Mutating a nanobody against a Desulfosarcina pyrophosphatase

The target is a protein annotated as inorganic pyrophosphatase Ppa from Desulfosarcina, possibly just one domain of it. Its site combines strands with proline-rich loops and mixes hydrophobic and charged side chains. The binder is a nanobody, numbered sequentially along its chain, as is the target. Every structure and binding effect here is computed, not measured.

Target sequence: MAVITTLQKADKFEIEKYKPPKDIRSLSKTHVPYSGSPQKHPLEPDQIILIPDPYNPKSPYLEFSKNDITHVEKLANVVNMAGETVTMARIWVKKGSLAIHCTPFQVTSL

Starting nanobody: QVQLQESGGGLVQAGGSLRLSCAASGSISSIVSMGWYRQAPGKEREFVAAIMGGGRIKYADSVKGRFTISRDNAKNTVYLQMNSLKPEDTAVYYCAVTRLGIGLREYWGQGTQVTVSS

Predicted structure:
Amino acid sequence: MAVITTLQKADKFEIEKYKPPKDIRSLSKTHVPYSGSPQKHPLEPDQIILIPDPYNPKSPYLEFSKNDITHVEKLANVVNMAGETVTMARIWVKKGSLAIHCTPFQVTSL
Amino acid sequence: QVQLQESGGGLVQAGGSLRLSCAASGSISSIVSMGWYRQAPGKEREFVAAIMGGGRIKYADSVKGRFTISRDNAKNTVYLQMNSLKPEDTAVYYCAVTRLGIGLREYWGQGTQVTVSS
Repeated sequence: MAVITTLQKADKFEIEKYKPPKDIRSLSKTHVPYSGSPQKHPLEPDQIILIPDPYNPKSPYLEFSKNDITHVEKLANVVNMAGETVTMARIWVKKGSLAIHCTPFQVTSL
Repeated sequence: QVQLQESGGGLVQAGGSLRLSCAASGSISSIVSMGWYRQAPGKEREFVAAIMGGGRIKYADSVKGRFTISRDNAKNTVYLQMNSLKPEDTAVYYCAVTRLGIGLREYWGQGTQVTVSS
């Protein structure tokens, strides 16, 4: 059985930032891995949003500068019951980088 | 499934003020960003202002100091207060929301016309 693992056609993950780590033991000394669904930032083109739990509408998410991500590993895509594909990846982020931890908000009807 | 309705547009003289409102048809949760874009005839749509997660607010450089985005905690409404309006602010203003879902999903309102006369 072939598992097709692709990042979405998000420009920065398709070509420029994807590369496998050369030495995971050495990389772990200088980087922290984060897993989730990478998404284009809606407002900041030099940033990405990482959604750890793409099926949880209340999931916290992280914002990273693309410049702080050194390596990207493709993971198996997740497909829901409706056949929709969610791109999953492990990103390796430089230790000491500033990332923004966000919680989604709501606008409530009265 | 998400419906947004803008209101508050109209004709105003330069130097004047308008307040745009964006109302949802029901509760909207899972919001990553919610805000305003505008499009003048023959031009590409451009970002104006948005509220992001963590309460952060972003403005386009062309509107900083003149426009204020805010949210009413008791209502499902986001406002854009537009002061010191200029003819170059003339455009259709759209409310937009980006939500968590399977990835990110973007929803748009119908737009409201703002016309600033000399």

In the starting model, the binder's CDR1 runs alongside target residues Phe105 to Ser109. CDR2 meets the target's Leu43 and forms salt bridges with its Glu44 and Glu63, while CDR3 reaches its Gln39, Pro57, Tyr61 and Glu84, among others. Each variant is built on and compared with the baseline, the best design so far.

Predicted affinity following G53S+G103R turns out far lower. Gly53 in CDR2 grazes the target's Tyr61 and Phe105, and Gly103 in CDR3 grazes its Gln39, Ile51 and Pro54. The variant cannot be placed reliably on the target. Glycine fits tight spaces and unusual backbone angles, so either replacement could be responsible, and neither is kept.

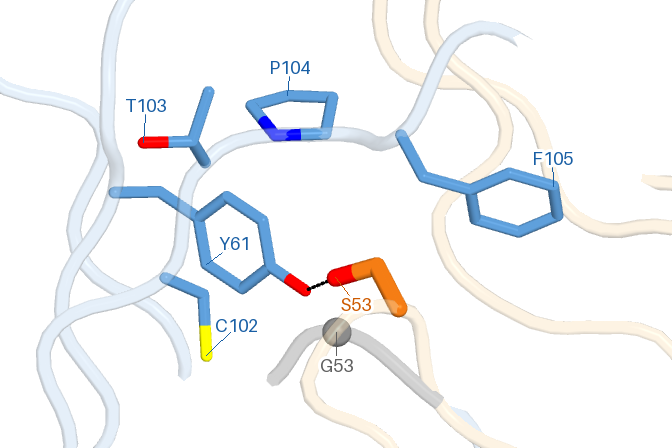
G53S near target Tyr61, Cys102 and Phe105, with the old side chain in gray, the new one in orange and target residues in blue. Only one of the repeated predictions is pictured each time, with dashes for its possible hydrogen bonds; the discussion ignores those that don't recur across predictions.

According to the prediction, G54D makes the binder better at holding the target. Neither glycine nor aspartate at this CDR2 position makes a lasting contact. The binder shifts, its Ser33 meeting the target's Pro42 and its Met52 the target's His41, while CDR1 gives up several backbone hydrogen bonds. The benefit may be indirect, perhaps through loop shape. This variant becomes the baseline.

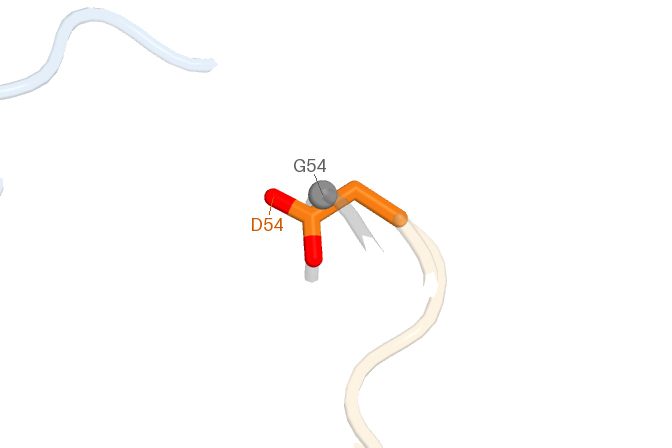
G54D, with the old binder laid onto the new pose and no target residue near enough to draw.

Carrying A50Y+T98L, the modelled complex appears far less stable than the baseline. Ala50 in CDR2 rests against the target's Leu43, and Thr98 in CDR3 against its Pro42. With both enlarged, no convincing arrangement emerges. Crowding against this target loop is a reasonable guess, though the two effects cannot be separated.

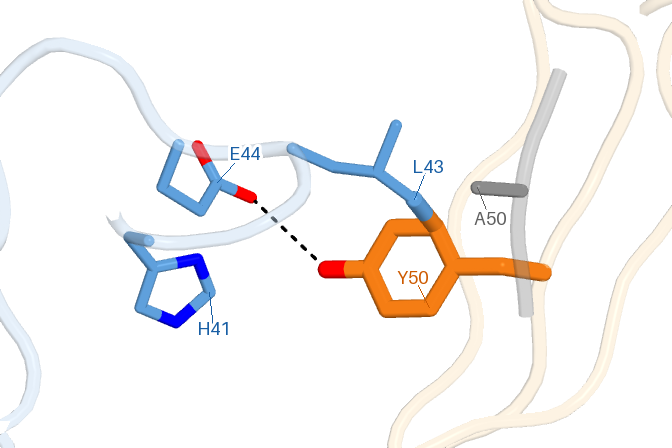
A50Y beside target His41, Leu43 and Glu44.

With I102F in place, the binder is expected to bind worse. Ile102 in CDR3 lies against the target's Glu84. Phenylalanine instead reaches its Tyr55, Pro57, Asn80 and Met81 and adds a backbone hydrogen bond with Asn80, but the binder's Ser33 loses the target's Pro42. The ring may draw the loop away from a better fit; a wider set of contacts need not improve a design.

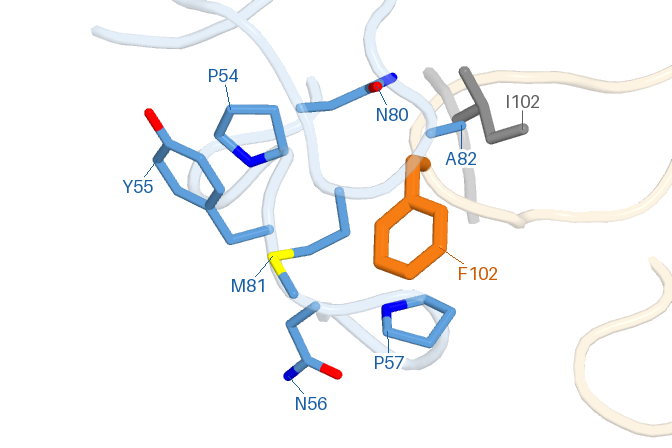
I102F among target Tyr55, Pro57, Asn80 and Met81.

Computed affinity following S29E+S30G turns out higher. In CDR1, Ser29 has no persistent partner and Ser30 leans on the target's Pro57. After a shift in pose, Glu29 lies against the target's Pro57 and Lys58, and Gly30 only brushes Pro57. Glutamate's length and negative charge could suit the lysine, although no salt bridge is seen, and glycine may make room. The credit belongs to the pair, and both join Asp54 in the baseline.

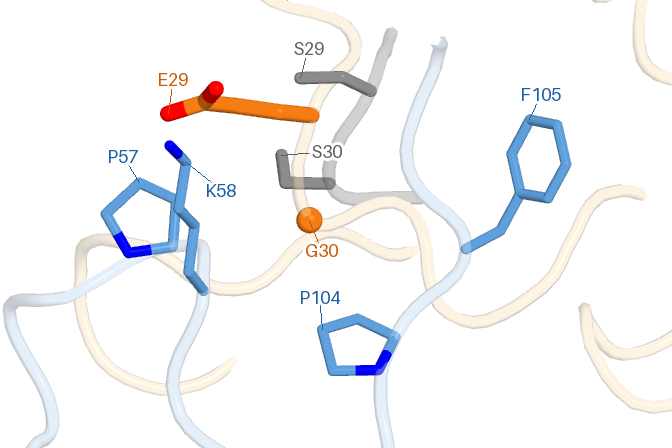
S29E+S30G near target Pro57, Lys58 and Phe105.

The prediction has G30R making the binder much worse at holding the target. Glycine sits just at the edge of the target's Pro57, and with arginine there is no dependable binding geometry. Serine and glycine both permit a complex, suggesting that a long, positive side chain near the target's Lys58 is a poor fit.

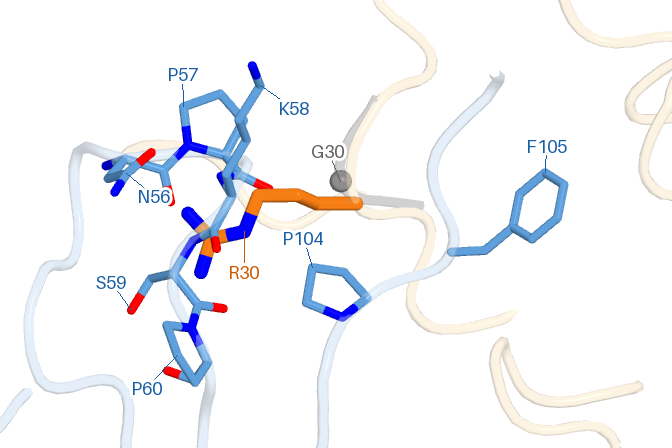
G30R laid onto the earlier design's pose, near target Pro57, Lys58 and Phe105.

With G103S, the computed complex looks much less stable than the baseline. In the current baseline, Gly103 makes a backbone-to-backbone hydrogen bond with the target's Pro54. Serine loses it and only skims the target's Gln39, while the binder moves and its Glu29 leaves the target's Lys58. That so small an addition costs so much suggests this part of CDR3 needs glycine's compactness or backbone freedom.

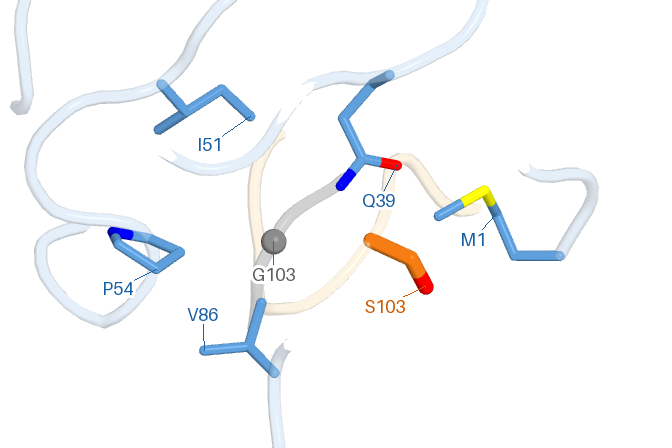
G103S near target Gln39, Ile51 and Pro54.

A binder bearing L104P is predicted to bind far worse. Leu104 in CDR3 rests on the target's Gln39, whereas proline finds no stable partner. In the altered pose, the binder's Leu100 loses the target's Pro57 and its Gly103 loses the bond to Pro54. New CDR1 contacts with the target's Pro104 and Phe105 do not compensate. Both the missing leucine side chain and proline's rigidity could unsettle the loop.

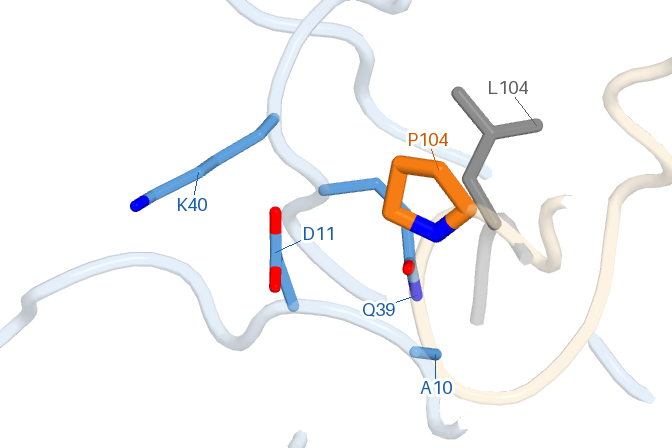
L104P near target Gln39 and Lys40, with the old binder laid onto the new pose.

After R56Y+I102L, predicted affinity comes out lower. Arg56 in CDR2 forms a salt bridge with the target's Glu63; tyrosine instead touches its Leu43 and hydrogen-bonds to its Glu44. Leu102 retains the target's Glu84, adds Tyr55 and makes a backbone bond with Pro54. The shifted pose also brings the binder's Asp54 close to the target's Glu63, pairing like charges. Poorer charge matching is a plausible cause, but neither mutation is tested alone.

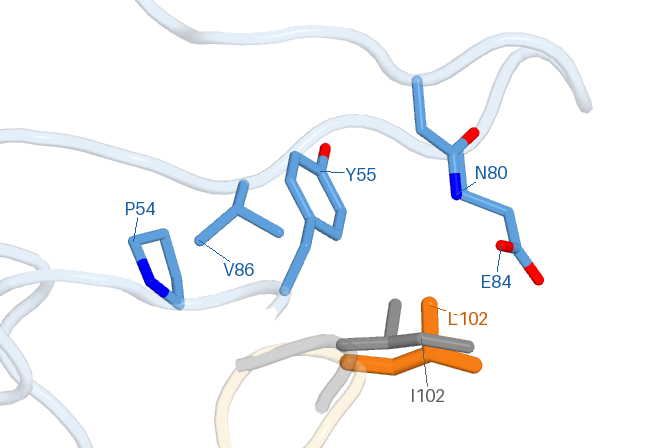
I102L beside target Pro54, Tyr55 and Glu84.

In the model, R99V leaves the binder worse at holding the target. Arg99 in CDR3 makes only glancing contact with the target's Pro57, and valine makes none that lasts. Elsewhere, the binder's Glu29 and Ser33 lose the target's Lys58 and Pro42, while other contacts form with its Leu43, Glu44 and Phe105. The local contacts do not explain the decline; arginine may help support the loop.

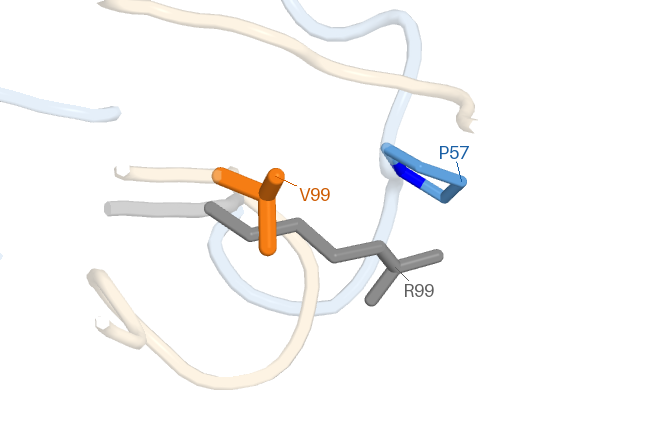
R99V near target Pro57.

Carrying R56T, the predicted complex appears far less stable than the baseline. Threonine is short and neutral, so it cannot reproduce arginine's salt bridge to the target's Glu63, and the binder no longer settles into a credible position. This single mutation supports the inference that Arg56 is an anchor, in keeping with the loss seen in the tyrosine-containing variant.

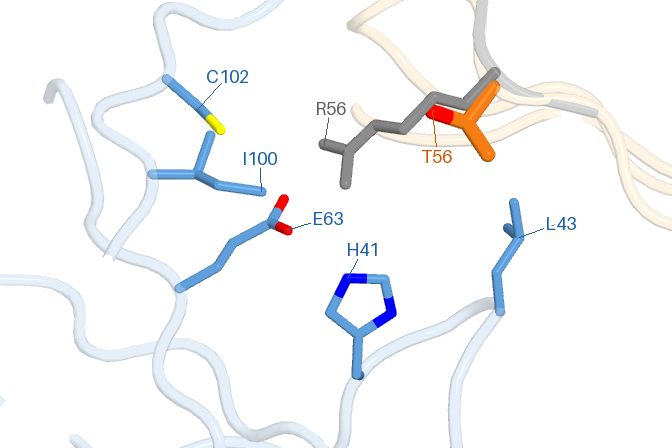
R56T laid onto the earlier design's pose, near target His41, Glu63 and Ile100.

With S33L+L104R in place, the binder is expected to bind worse. Leu33 in CDR1 keeps serine's contact with the target's Pro42 and adds Leu43, while Arg104 gives up leucine's contact with the target's Gln39. As with L104P, the pose moves and CDR3 loses its contacts with the target's Pro57 and Pro54. The resemblance points toward position 104, although the separate effect of Leu33 is unknown.

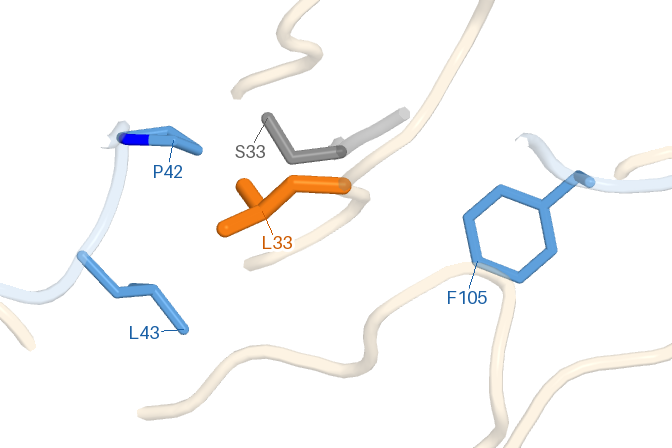
S33L beside target Pro42, Leu43 and Phe105.

Modelled affinity following E29Q+L104P turns out far lower. Gln29 preserves glutamate's contacts with the target's Pro57 and Lys58 and also reaches its Val107. The binder's Pro104 again fails to engage the target's Gln39, and the same CDR3 contacts disappear as the binder shifts. Since L104P alone causes a large predicted loss, this variant says little about whether position 29 needs a charge.

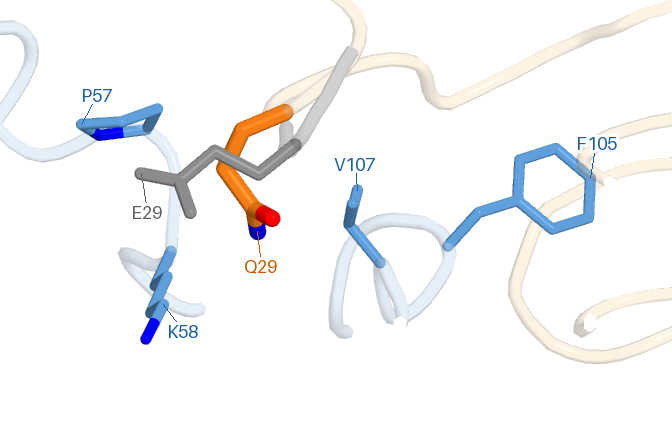
E29Q near target Pro57, Lys58 and Val107.

According to the prediction, V32Y makes the binder much worse at holding the target. Val32 in CDR1 sits against the ring of the target's Tyr61, a natural match for a compact hydrophobic side chain. The tyrosine variant yields no trustworthy placement, probably because the space cannot take a second ring.

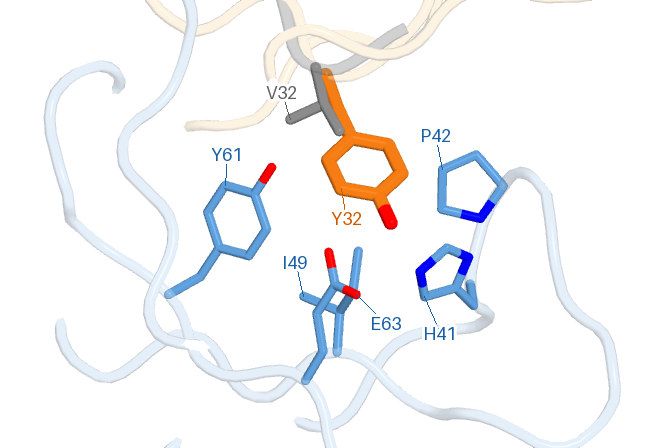
V32Y laid onto the earlier design's pose, near target Pro42, Ile49 and Tyr61.

Carrying I102V, the modelled complex appears about as stable as the baseline. Valine keeps isoleucine's contact with the target's Glu84 and, in a shifted pose, adds contact with its Tyr55 and a backbone hydrogen bond with its Pro54. The position seems to accept a slightly smaller branched side chain more readily than phenylalanine. With no clear gain, Ile102 stays.

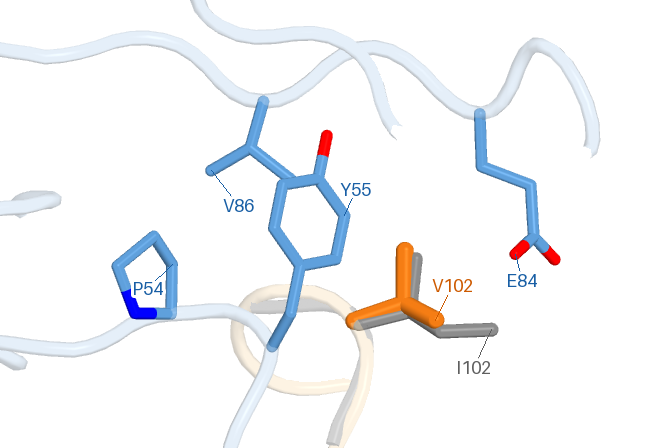
I102V beside target Pro54, Tyr55 and Glu84.

With G103F, the binder is predicted to bind far worse. The ring reaches the target's Glu84 and Val86, but glycine's backbone bond to its Pro54 is gone. The binder repositions, and its Glu29 and Ser33 lose the target's Lys58 and Pro42. A small polar residue and a large hydrophobic one both forfeit this bond, strengthening the case that glycine itself is needed.

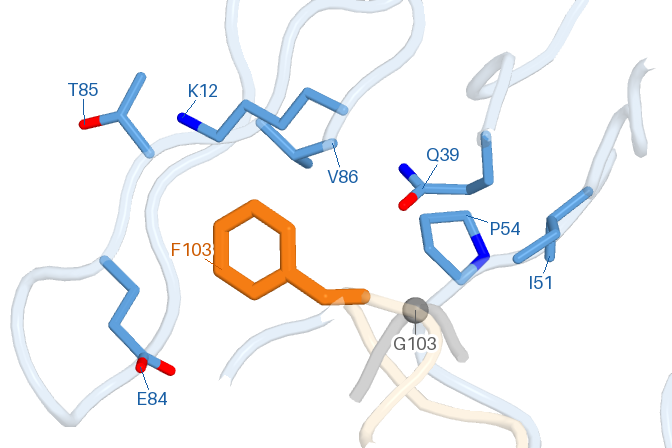
G103F near target Pro54, Glu84 and Val86.

Predicted affinity after L104N is far lower. Asparagine is close to leucine in size but polar, and it leaves the target's Gln39 for a faint contact with its Gln8. The binder's Gly101 picks up a hydrogen bond to Gln39, yet the shifted CDR3 once more loses the Leu100 contact with the target's Pro57 and the Gly103 bond to its Pro54. Every replacement tried at position 104 shares these losses, suggesting that leucine's nonpolar bulk holds the loop in place.

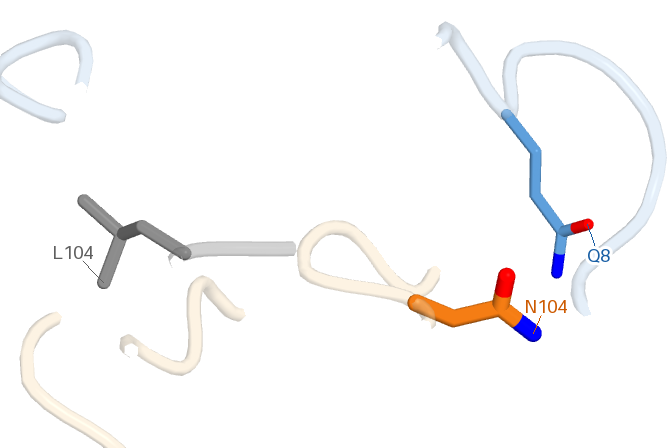
L104N near target Gln8, with the old binder laid onto the new pose.

The best design overall carries S29E+S30G+G54D. It is predicted to bind far better than the starting nanobody, although its modelled interface is only moderately certain.

Final nanobody: QVQLQESGGGLVQAGGSLRLSCAASGSIEGIVSMGWYRQAPGKEREFVAAIMGDGRIKYADSVKGRFTISRDNAKNTVYLQMNSLKPEDTAVYYCAVTRLGIGLREYWGQGTQVTVSS

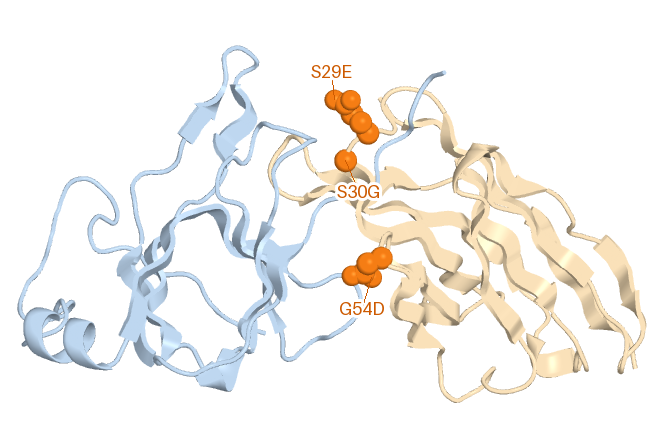
The whole final complex, with the target in pale blue, the binder in pale orange and side chains that differ from the start as orange spheres.

For this target, the predictions favor a binder that preserves the shape of CDR3. Hydrophobic Leu100 lies among the target's Ile51, Pro57, Tyr61 and Pro104, though it was never varied. Gly103 allows a backbone bond to the target's Pro54, and Leu104 covers its Gln39. Position 102 suits isoleucine or valine beside the target's Glu84, and arginine is preferred to valine at position 99.

Elsewhere, they favor the long, positive Arg56 facing the target's Glu63 and the compact Val32 against its Tyr61. The binder's Ser33, Ala50, Met52, Lys58 and Thr98 surround the target's His41-to-Leu43 loop. Glu29 paired with Gly30 suits the target's Pro57 and Lys58, and Asp54 appears to help without touching the target.

The models argue against bulky replacements at binder positions 30, 32 and 102, against adding a side chain at 103, and against giving up Arg56 or Leu104. Enlarging positions 50 and 98 together is also disfavored. New contacts are a poor trade in these predictions when they come at the cost of the Glu63 salt bridge or the fit of CDR3.